# Shaping a minibinder against the ribonuclease VapC

A leucine on a loop of the bacterial ribonuclease VapC is the landmark of this site, touched by two helices of our 74-residue minibinder. Beyond it lie the target's helical hydrophobic residues, bordered by charged side chains.

Target sequence: MATYLLDTTVFSLLVKEHPGVRAGLATLELTHRIVICTVVRGEVLYGLELMARGKKRQDLETKIMDLFSSLPCEPIPENAGDHYARIKRETERRGARLDENDLWIAATAVSLGAILVTTDSDFQRVLGLKMENWL

Starting binder: MTKKEKARHVLRRLRKILPPDSPEFRELARLLREYARKKDPTVVIVRIFQLLSRVSVSHPGDEDELDSIFRELA

Modelled complex:
């Protein structure tokens, strides 16, 4: 039984009906879980805040909120703090810094034992992180 | 097979394993109509996935049938 955590880019591609996301979904079993996390939700909603008001923004917001109602949103687990500290120090020592939001997404994925679904190869620098690229 | 034909086929299979008056069956039927209508049904497929993953079935093999149904749609 596997948990798949979508990062912000992959969530956005799902909203856009990207065929790579559909192909990734086709590989799943019904015992698998698909989730987002607090940081991803925050980044998605911030992206909406940056858009000019109008029908385009409103239509997108409706679709995003429908998806939020369907996908569980995992909070940052207490032990993600332990993983954050380790990951941040390890990546700093190697000159391979992740930004703060990516650190928390990675720490959450490790804490949940989840597979991070991402197109960003920077995450491959995180020891102990399972990841897939559906594109 | 067209999306409309897939939706009809899936609905017939679901009738064999879910009570026809159940909230789950009625919601799946509604989502399948949406699936058949839309050019890009990926979001609808996610919603169907989430609902199918919660369905309780009583016979051995029904879980495998639900997985097979999802593969037909995806």
């Amino acid at each position: 039984m596997a948990t798949y955590l979508l990062d912000t880019t992959v969530f956005s591609l799902l909203v856009k009906e990207h065929p790579g996301v559909r192909a990734g979904l086709a590989t799943l079993e019904l015992t698998h879980r698909i989730v987002i996390c607090t940081v991803v939700r925050g980044e998605v909603l911030y992206g909406l805040e940056l858009m000019a008001r109008g029908k385009k923004r409103q239509d997108l917001e409706t679709k995003i909120m429908d998806l939020f109602s369907s996908l569980p949103c995992e909070p940052i687990p207490e032990n993600a703090g332990d993983h954050y500290a380790r990951i941040k120090r390890e990546t700093e020592r190697r000159g391979a810094r992740l930004d703060e939001n990516d650190l928390w997404i990675a720490a959450t994925a490790v804490s949940l034992g989840a597979i991070l679904v991402t197109t960003d190869s920077d995450f491959q620098r995180v020891l102990g992180l399972k990841m897939e690229n559906w594109l | 097979m067209t999306k409309k034909e897939k939706a009809r086929h899936v609905l017939r299979r679901l009738r064999k394993i879910l009570p026809p008056d159940s909230p789950e069956f009625r919601e799946l039927a509604r989502l399948l109509r949406e699936y058949a209508r839309k050019k890009d049904p990926t979001v609808v497929i996610v919603r169907i996935f989430q609902l199918l993953s919660r369905v309780s079935v009583s016979h051995p093999g029904d879980e495998d049938e639900l997985d097979s149904i999802f593969r037909e749609l995806a």

All structures and binding outcomes here are computer predictions, not measurements. Each design makes replacements in the parent sequence, the best binder so far, and is compared with it.

At the start, the binder's third helix runs from the target's Glu17 and Arg22, across Leu14, Leu25 and Leu71, to the landmark Leu30. Its fourth helix meets Leu30 and the nearby target backbone.

## Thr42Phe

The binder's Thr42, early in helix 3, makes a backbone hydrogen bond to the target's Glu17 and lies against Glu17 and Arg22. With phenylalanine here, predicted affinity falls sharply. The complex has no reliable modelled arrangement, so we can only suspect that the ring is too bulky.

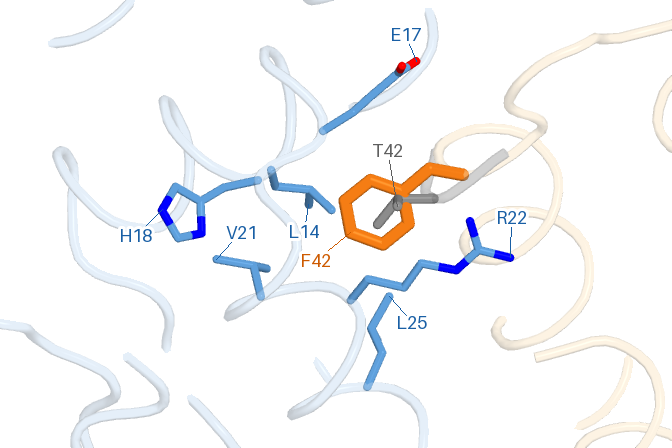
Thr42Phe near target Leu14, Glu17 and Arg22, with the old side chain gray, the new one orange and target residues blue. Throughout, dashed lines are the polar contacts of just the one model drawn; a bond that most other predictions lack is treated as absent in the text.

## Phe70Trp

Phe70, on binder helix 4, rests on the target's Leu30. Tryptophan leaves predicted affinity about level, and the parent sequence stays. The indole keeps that contact and hydrogen-bonds to the target's Leu28 backbone, but the binder's Asp67 and Ala74 lose their hydrogen bonds. Gains and losses may cancel.

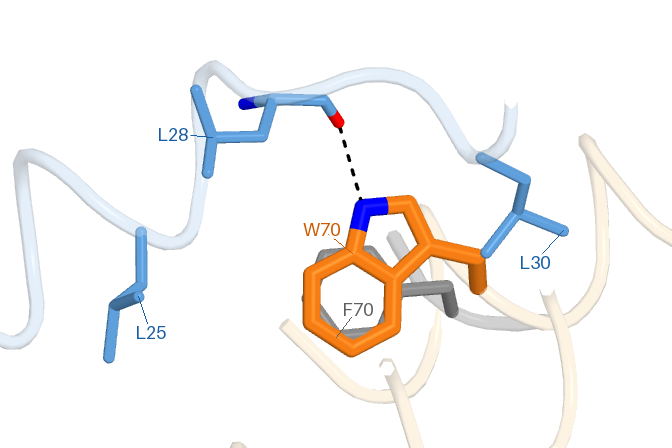
Phe70Trp beside target Leu25, Leu28 and Leu30.

## Asp67Asn

The binder's Asp67, also on helix 4, touches the target's Leu30 and hydrogen-bonds to its backbone. The asparagine design outperforms in silico and becomes the parent sequence. Its contacts are unchanged, so they do not explain the gain. Plausibly a neutral amide costs less to bury than a carboxylate, especially near the target's Glu29.

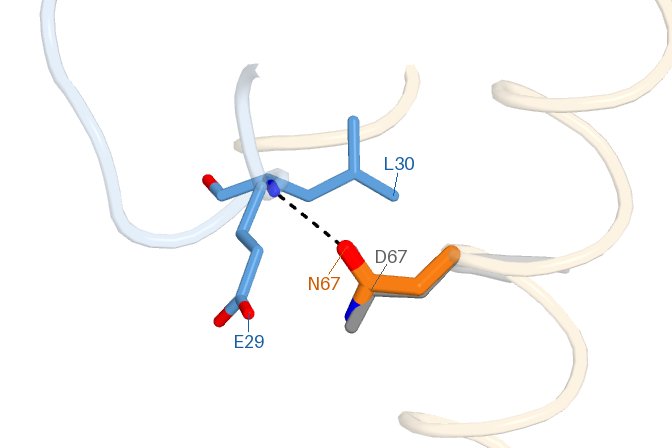
Asp67Asn with target Glu29 and Leu30.

## Thr42Phe with Asn67 in place

Thr42 still sits against the target's Glu17 and Arg22. Its replacement by phenylalanine underperforms badly in silico. The ring reaches the target's Leu14, Val21 and Leu25, but position 42 and neighboring Val43 both lose their backbone hydrogen bonds to Glu17. It seems to make room by displacing the start of the helix.

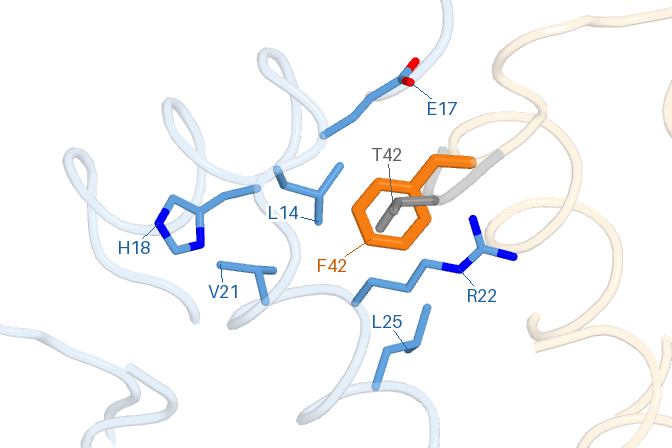
Thr42Phe among target Leu14, Glu17, Val21, Arg22 and Leu25.

## Pro41Glu and Leu52Ile

The binder's Pro41, just before helix 3, touches the target's Arg22, while Leu52, farther along, touches Leu30. Predicted affinity falls with this pair. Glu41 forms a salt bridge with Arg22 and Ile52 retains Leu30, but Thr42 loses its packing against Glu17 and Arg22. Losing the rigid proline may loosen the helix entrance, though either replacement could be responsible.

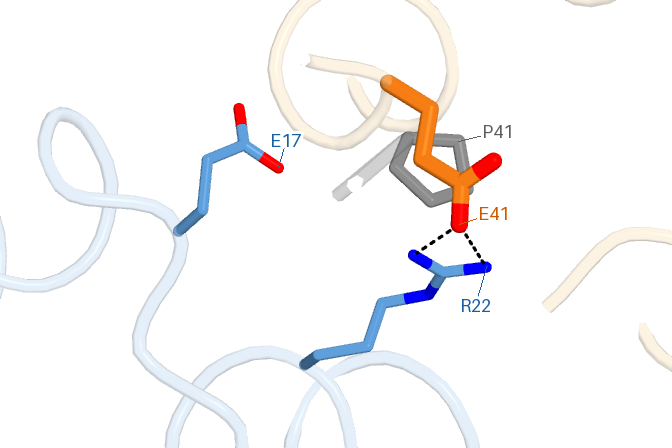
Pro41Glu with target Glu17 and Arg22.

## Thr42Ile

Isoleucine now replaces the threonine lying against the target's Glu17 and Arg22. There is little change in predicted affinity, and Thr42 stays. Ile42 keeps the backbone hydrogen bond to Glu17 and reaches Leu14. The hydroxyl thus looks dispensable, and a compact, beta-branched shape may matter more.

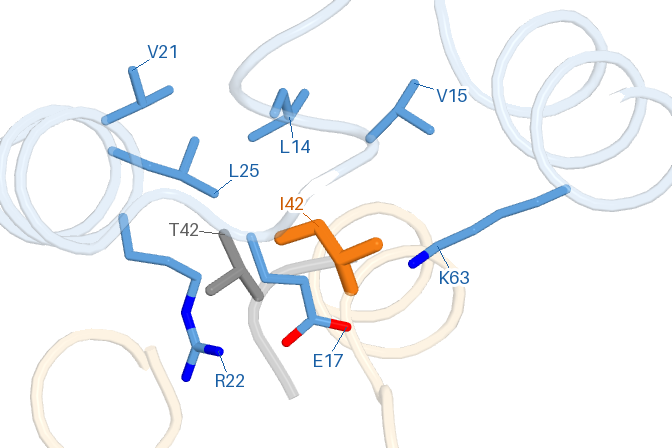
Thr42Ile near target Leu14, Glu17, Val21 and Arg22.

## Gln50Tyr

Midway along binder helix 3, Gln50 hydrogen-bonds to the target's Ile34 backbone and touches Ser70. Predicted affinity rises with tyrosine, which is carried forward. The hydrogen bond goes, but the ring lies against the target's Ser70 and Pro72, and the binder's Arg47 gains a salt bridge to the target's Asp66. Aromatic rings pack well on proline, which probably helps here.

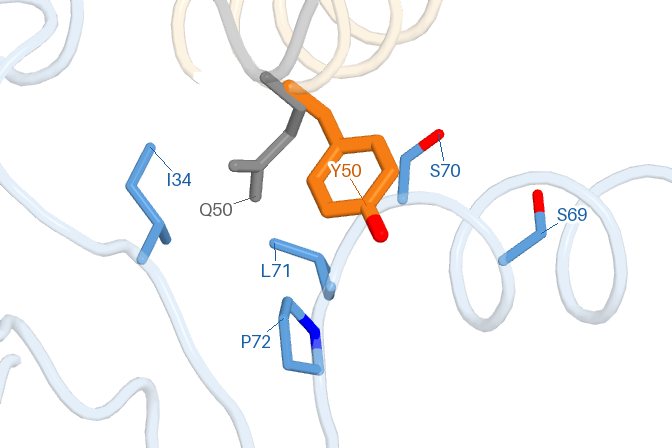
Gln50Tyr beside target Ile34, Ser70 and Pro72.

## Thr42Phe with Tyr50 in place

In the updated parent sequence, Thr42 keeps its contacts with the target's Glu17 and Arg22. Phenylalanine brings a steep fall in predicted affinity. It preserves the backbone hydrogen bond this time, while the binder's Pro41 leaves Arg22 and Val43 loses Leu14 and its own bond to Glu17. Isoleucine caused those same losses without penalty, so the ring's bulk remains the likelier cause.

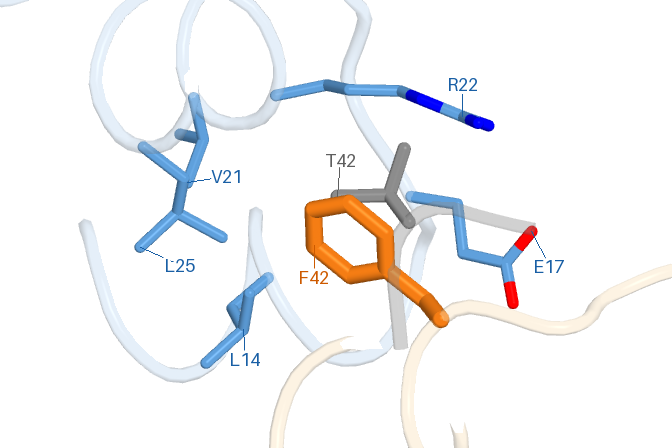
Thr42Phe with target Leu14, Glu17, Arg22 and Leu25.

## Leu66Tyr and Leu73Tyr

On binder helix 4, Leu66 only grazes the target's Leu30, and Leu73 makes a backbone hydrogen bond to Arg22. The double tyrosine design underperforms in silico by a wide margin. Tyr66 is still marginal at the interface, and Tyr73 has no lasting contact with the target. The larger rings may disturb how helix 4 sits, but their effects cannot be separated.

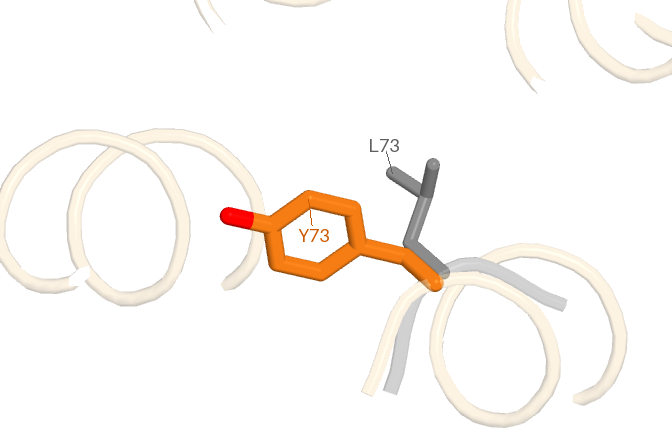
Leu73Tyr, with no target residue close enough to be drawn.

## Ile45Leu

Ile45, on binder helix 3, leans on the target's Arg22. Predicted affinity holds steady with leucine, so isoleucine is retained. Leu45 makes the same contact, suggesting that either aliphatic shape suits the arginine.

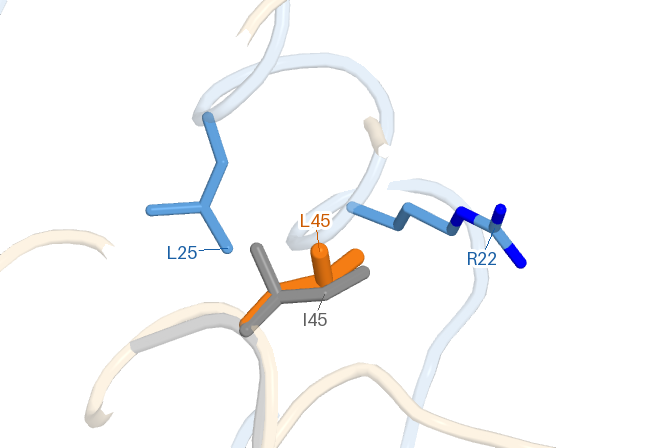
Ile45Leu beside target Arg22 and Leu25.

## Val43Tyr

The binder's Val43 nestles among the target's Leu14, Glu17, Lys63 and Leu67, with a backbone hydrogen bond to Glu17. On replacement with tyrosine, predicted affinity falls a long way. Both the Leu14 contact and the hydrogen bond disappear, as though the ring cannot settle into a space that fits valine.

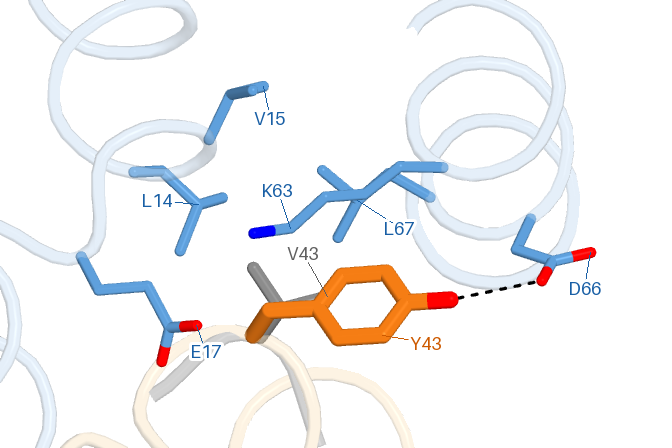
Val43Tyr among target Leu14, Glu17, Lys63 and Leu67.

## Arg47Leu

Arg47, on binder helix 3, lies against the target's Asp66 and Ser70 and forms a salt bridge with the aspartate. The leucine design heavily underperforms in silico. Shorter and uncharged, Leu47 hardly reaches either residue, and the binder's Val43 and Val46 also lose contacts. Arginine's length and charge probably steady this side of the helix.

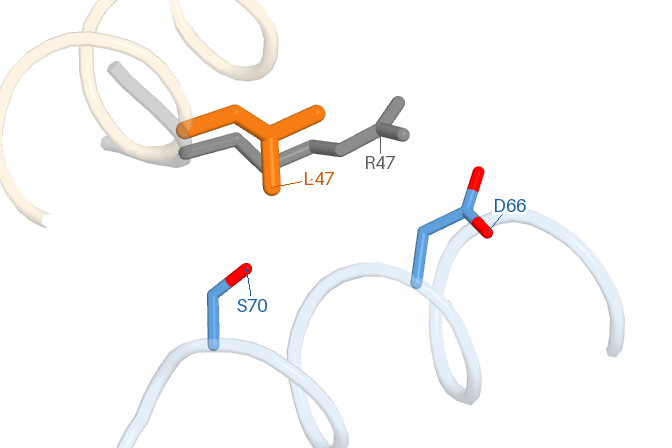
Arg47Leu with target Asp66 and Ser70.

## Asp40Glu and Ser56Tyr

The binder's Asp40, in the loop before helix 3, touches the target's Glu17; Ser56, at the far end of that helix, has no persistent target contact. Together the replacements outperform in silico, and both enter the parent sequence. Glu40 keeps the Glu17 contact, while Tyr56 reaches the target's Leu30 and Thr31. Covering more of that loop is an attractive explanation, but neither replacement is tested alone.

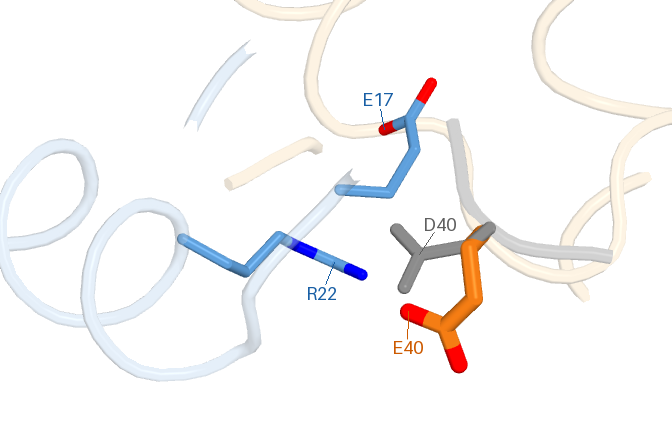
Asp40Glu near target Glu17 and Arg22.

## Leu66Tyr and Ala74Asp

The binder's Leu66 just brushes the target's Leu30. Its terminal Ala74 touches Ala26 and makes a backbone hydrogen bond to Arg22. Predicted affinity falls markedly. Tyr66 now rests on Leu30, but Asp74 loses the hydrogen bond, and Pro41 and Thr42 give up contacts too. A carboxylate may sit poorly against the target's Ala26, although Tyr66, shared with another much weaker prediction, is also suspect.

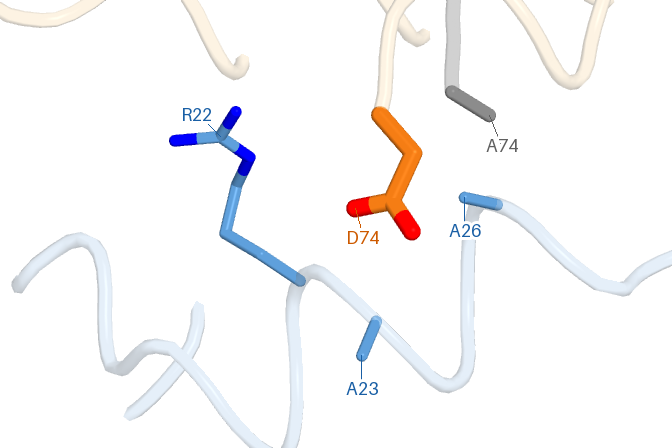
Ala74Asp beside target Arg22, Ala23 and Ala26.

## Ser53Ala and Phe70His

Both binder residues meet the target's Leu30: Ser53 hydrogen-bonds to its backbone from helix 3, and Phe70 lies against it from helix 4. This design underperforms in silico. Ala53 touches Leu30 without the hydrogen bond, while His70 keeps its contact and bonds to the target backbone at Leu25 and Leu28. Those bonds may not repay the lost hydroxyl, the more polar ring, or both.

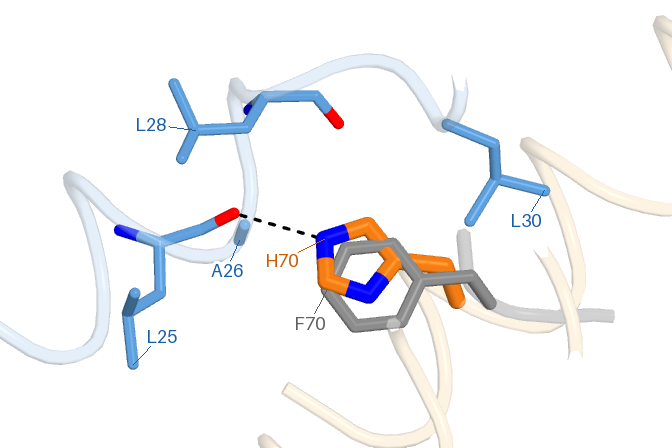
Phe70His with target Leu25, Leu28 and Leu30.

## Thr42Phe with Glu40 and Tyr56 in place

Thr42 now has an additional hydrogen bond to the target's Glu17 and touches Val21 as well as Arg22. With phenylalanine, predicted affinity again falls steeply. The ring contacts the target's Leu14 and His18, but only the backbone bond from position 42 to Glu17 survives, and Val43 loses its own. Crowding fits this result, as it does in the other backgrounds.

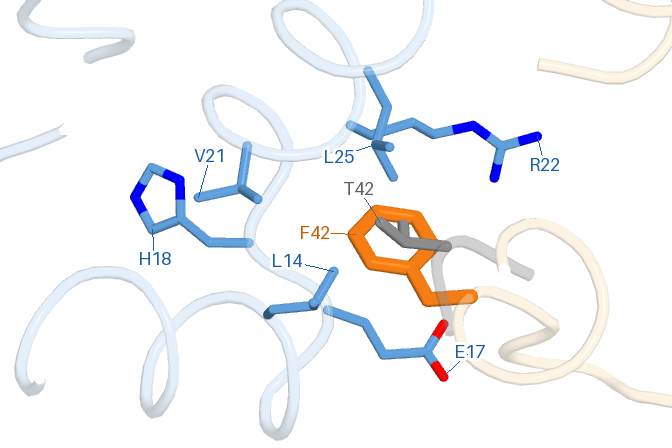
Thr42Phe among target Leu14, Glu17, His18, Val21 and Arg22.

## The resulting binder

The best design carries Asp40Glu, Gln50Tyr, Ser56Tyr and Asp67Asn. It far outperforms the starting binder in silico, and its interface is predicted with confidence.

Final binder: MTKKEKARHVLRRLRKILPPDSPEFRELARLLREYARKKEPTVVIVRIFYLLSRVYVSHPGDEDELNSIFRELA

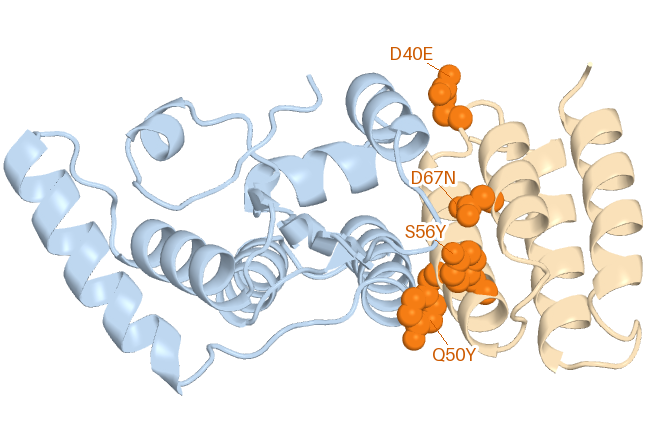
The whole final complex, with the target pale blue, the binder pale orange and side chains that differ from the start as orange spheres.

## What VapC wants from a binder

The predictions favor compact side chains where helix 3 meets the target's Leu14, Glu17 and Arg22: threonine or isoleucine at binder position 42, valine at 43, and isoleucine or leucine at 45. Farther along, they favor arginine at 47, facing the target's Asp66 and Ser70, and tyrosine at 50, against Pro72. The binder's Val46 and Phe49 supply hydrophobic contacts but are never varied.

Around the target's Leu30, the predictions favor neutral asparagine over aspartate at binder position 67 and accept phenylalanine or tryptophan at 70. Tyr56 with Glu40 is favored as a pair. Keeping the binder's Pro41, Leu52, Ser53, Leu66, Leu73 and Ala74 is prudent, though the evidence comes only from paired replacements.

Above all, the predictions argue against aromatic bulk at binder positions 42 and 43 and against trading Arg47 for a shorter, uncharged side chain. An added hydrogen bond or salt bridge is no guarantee of higher predicted affinity when existing contacts are lost along the way.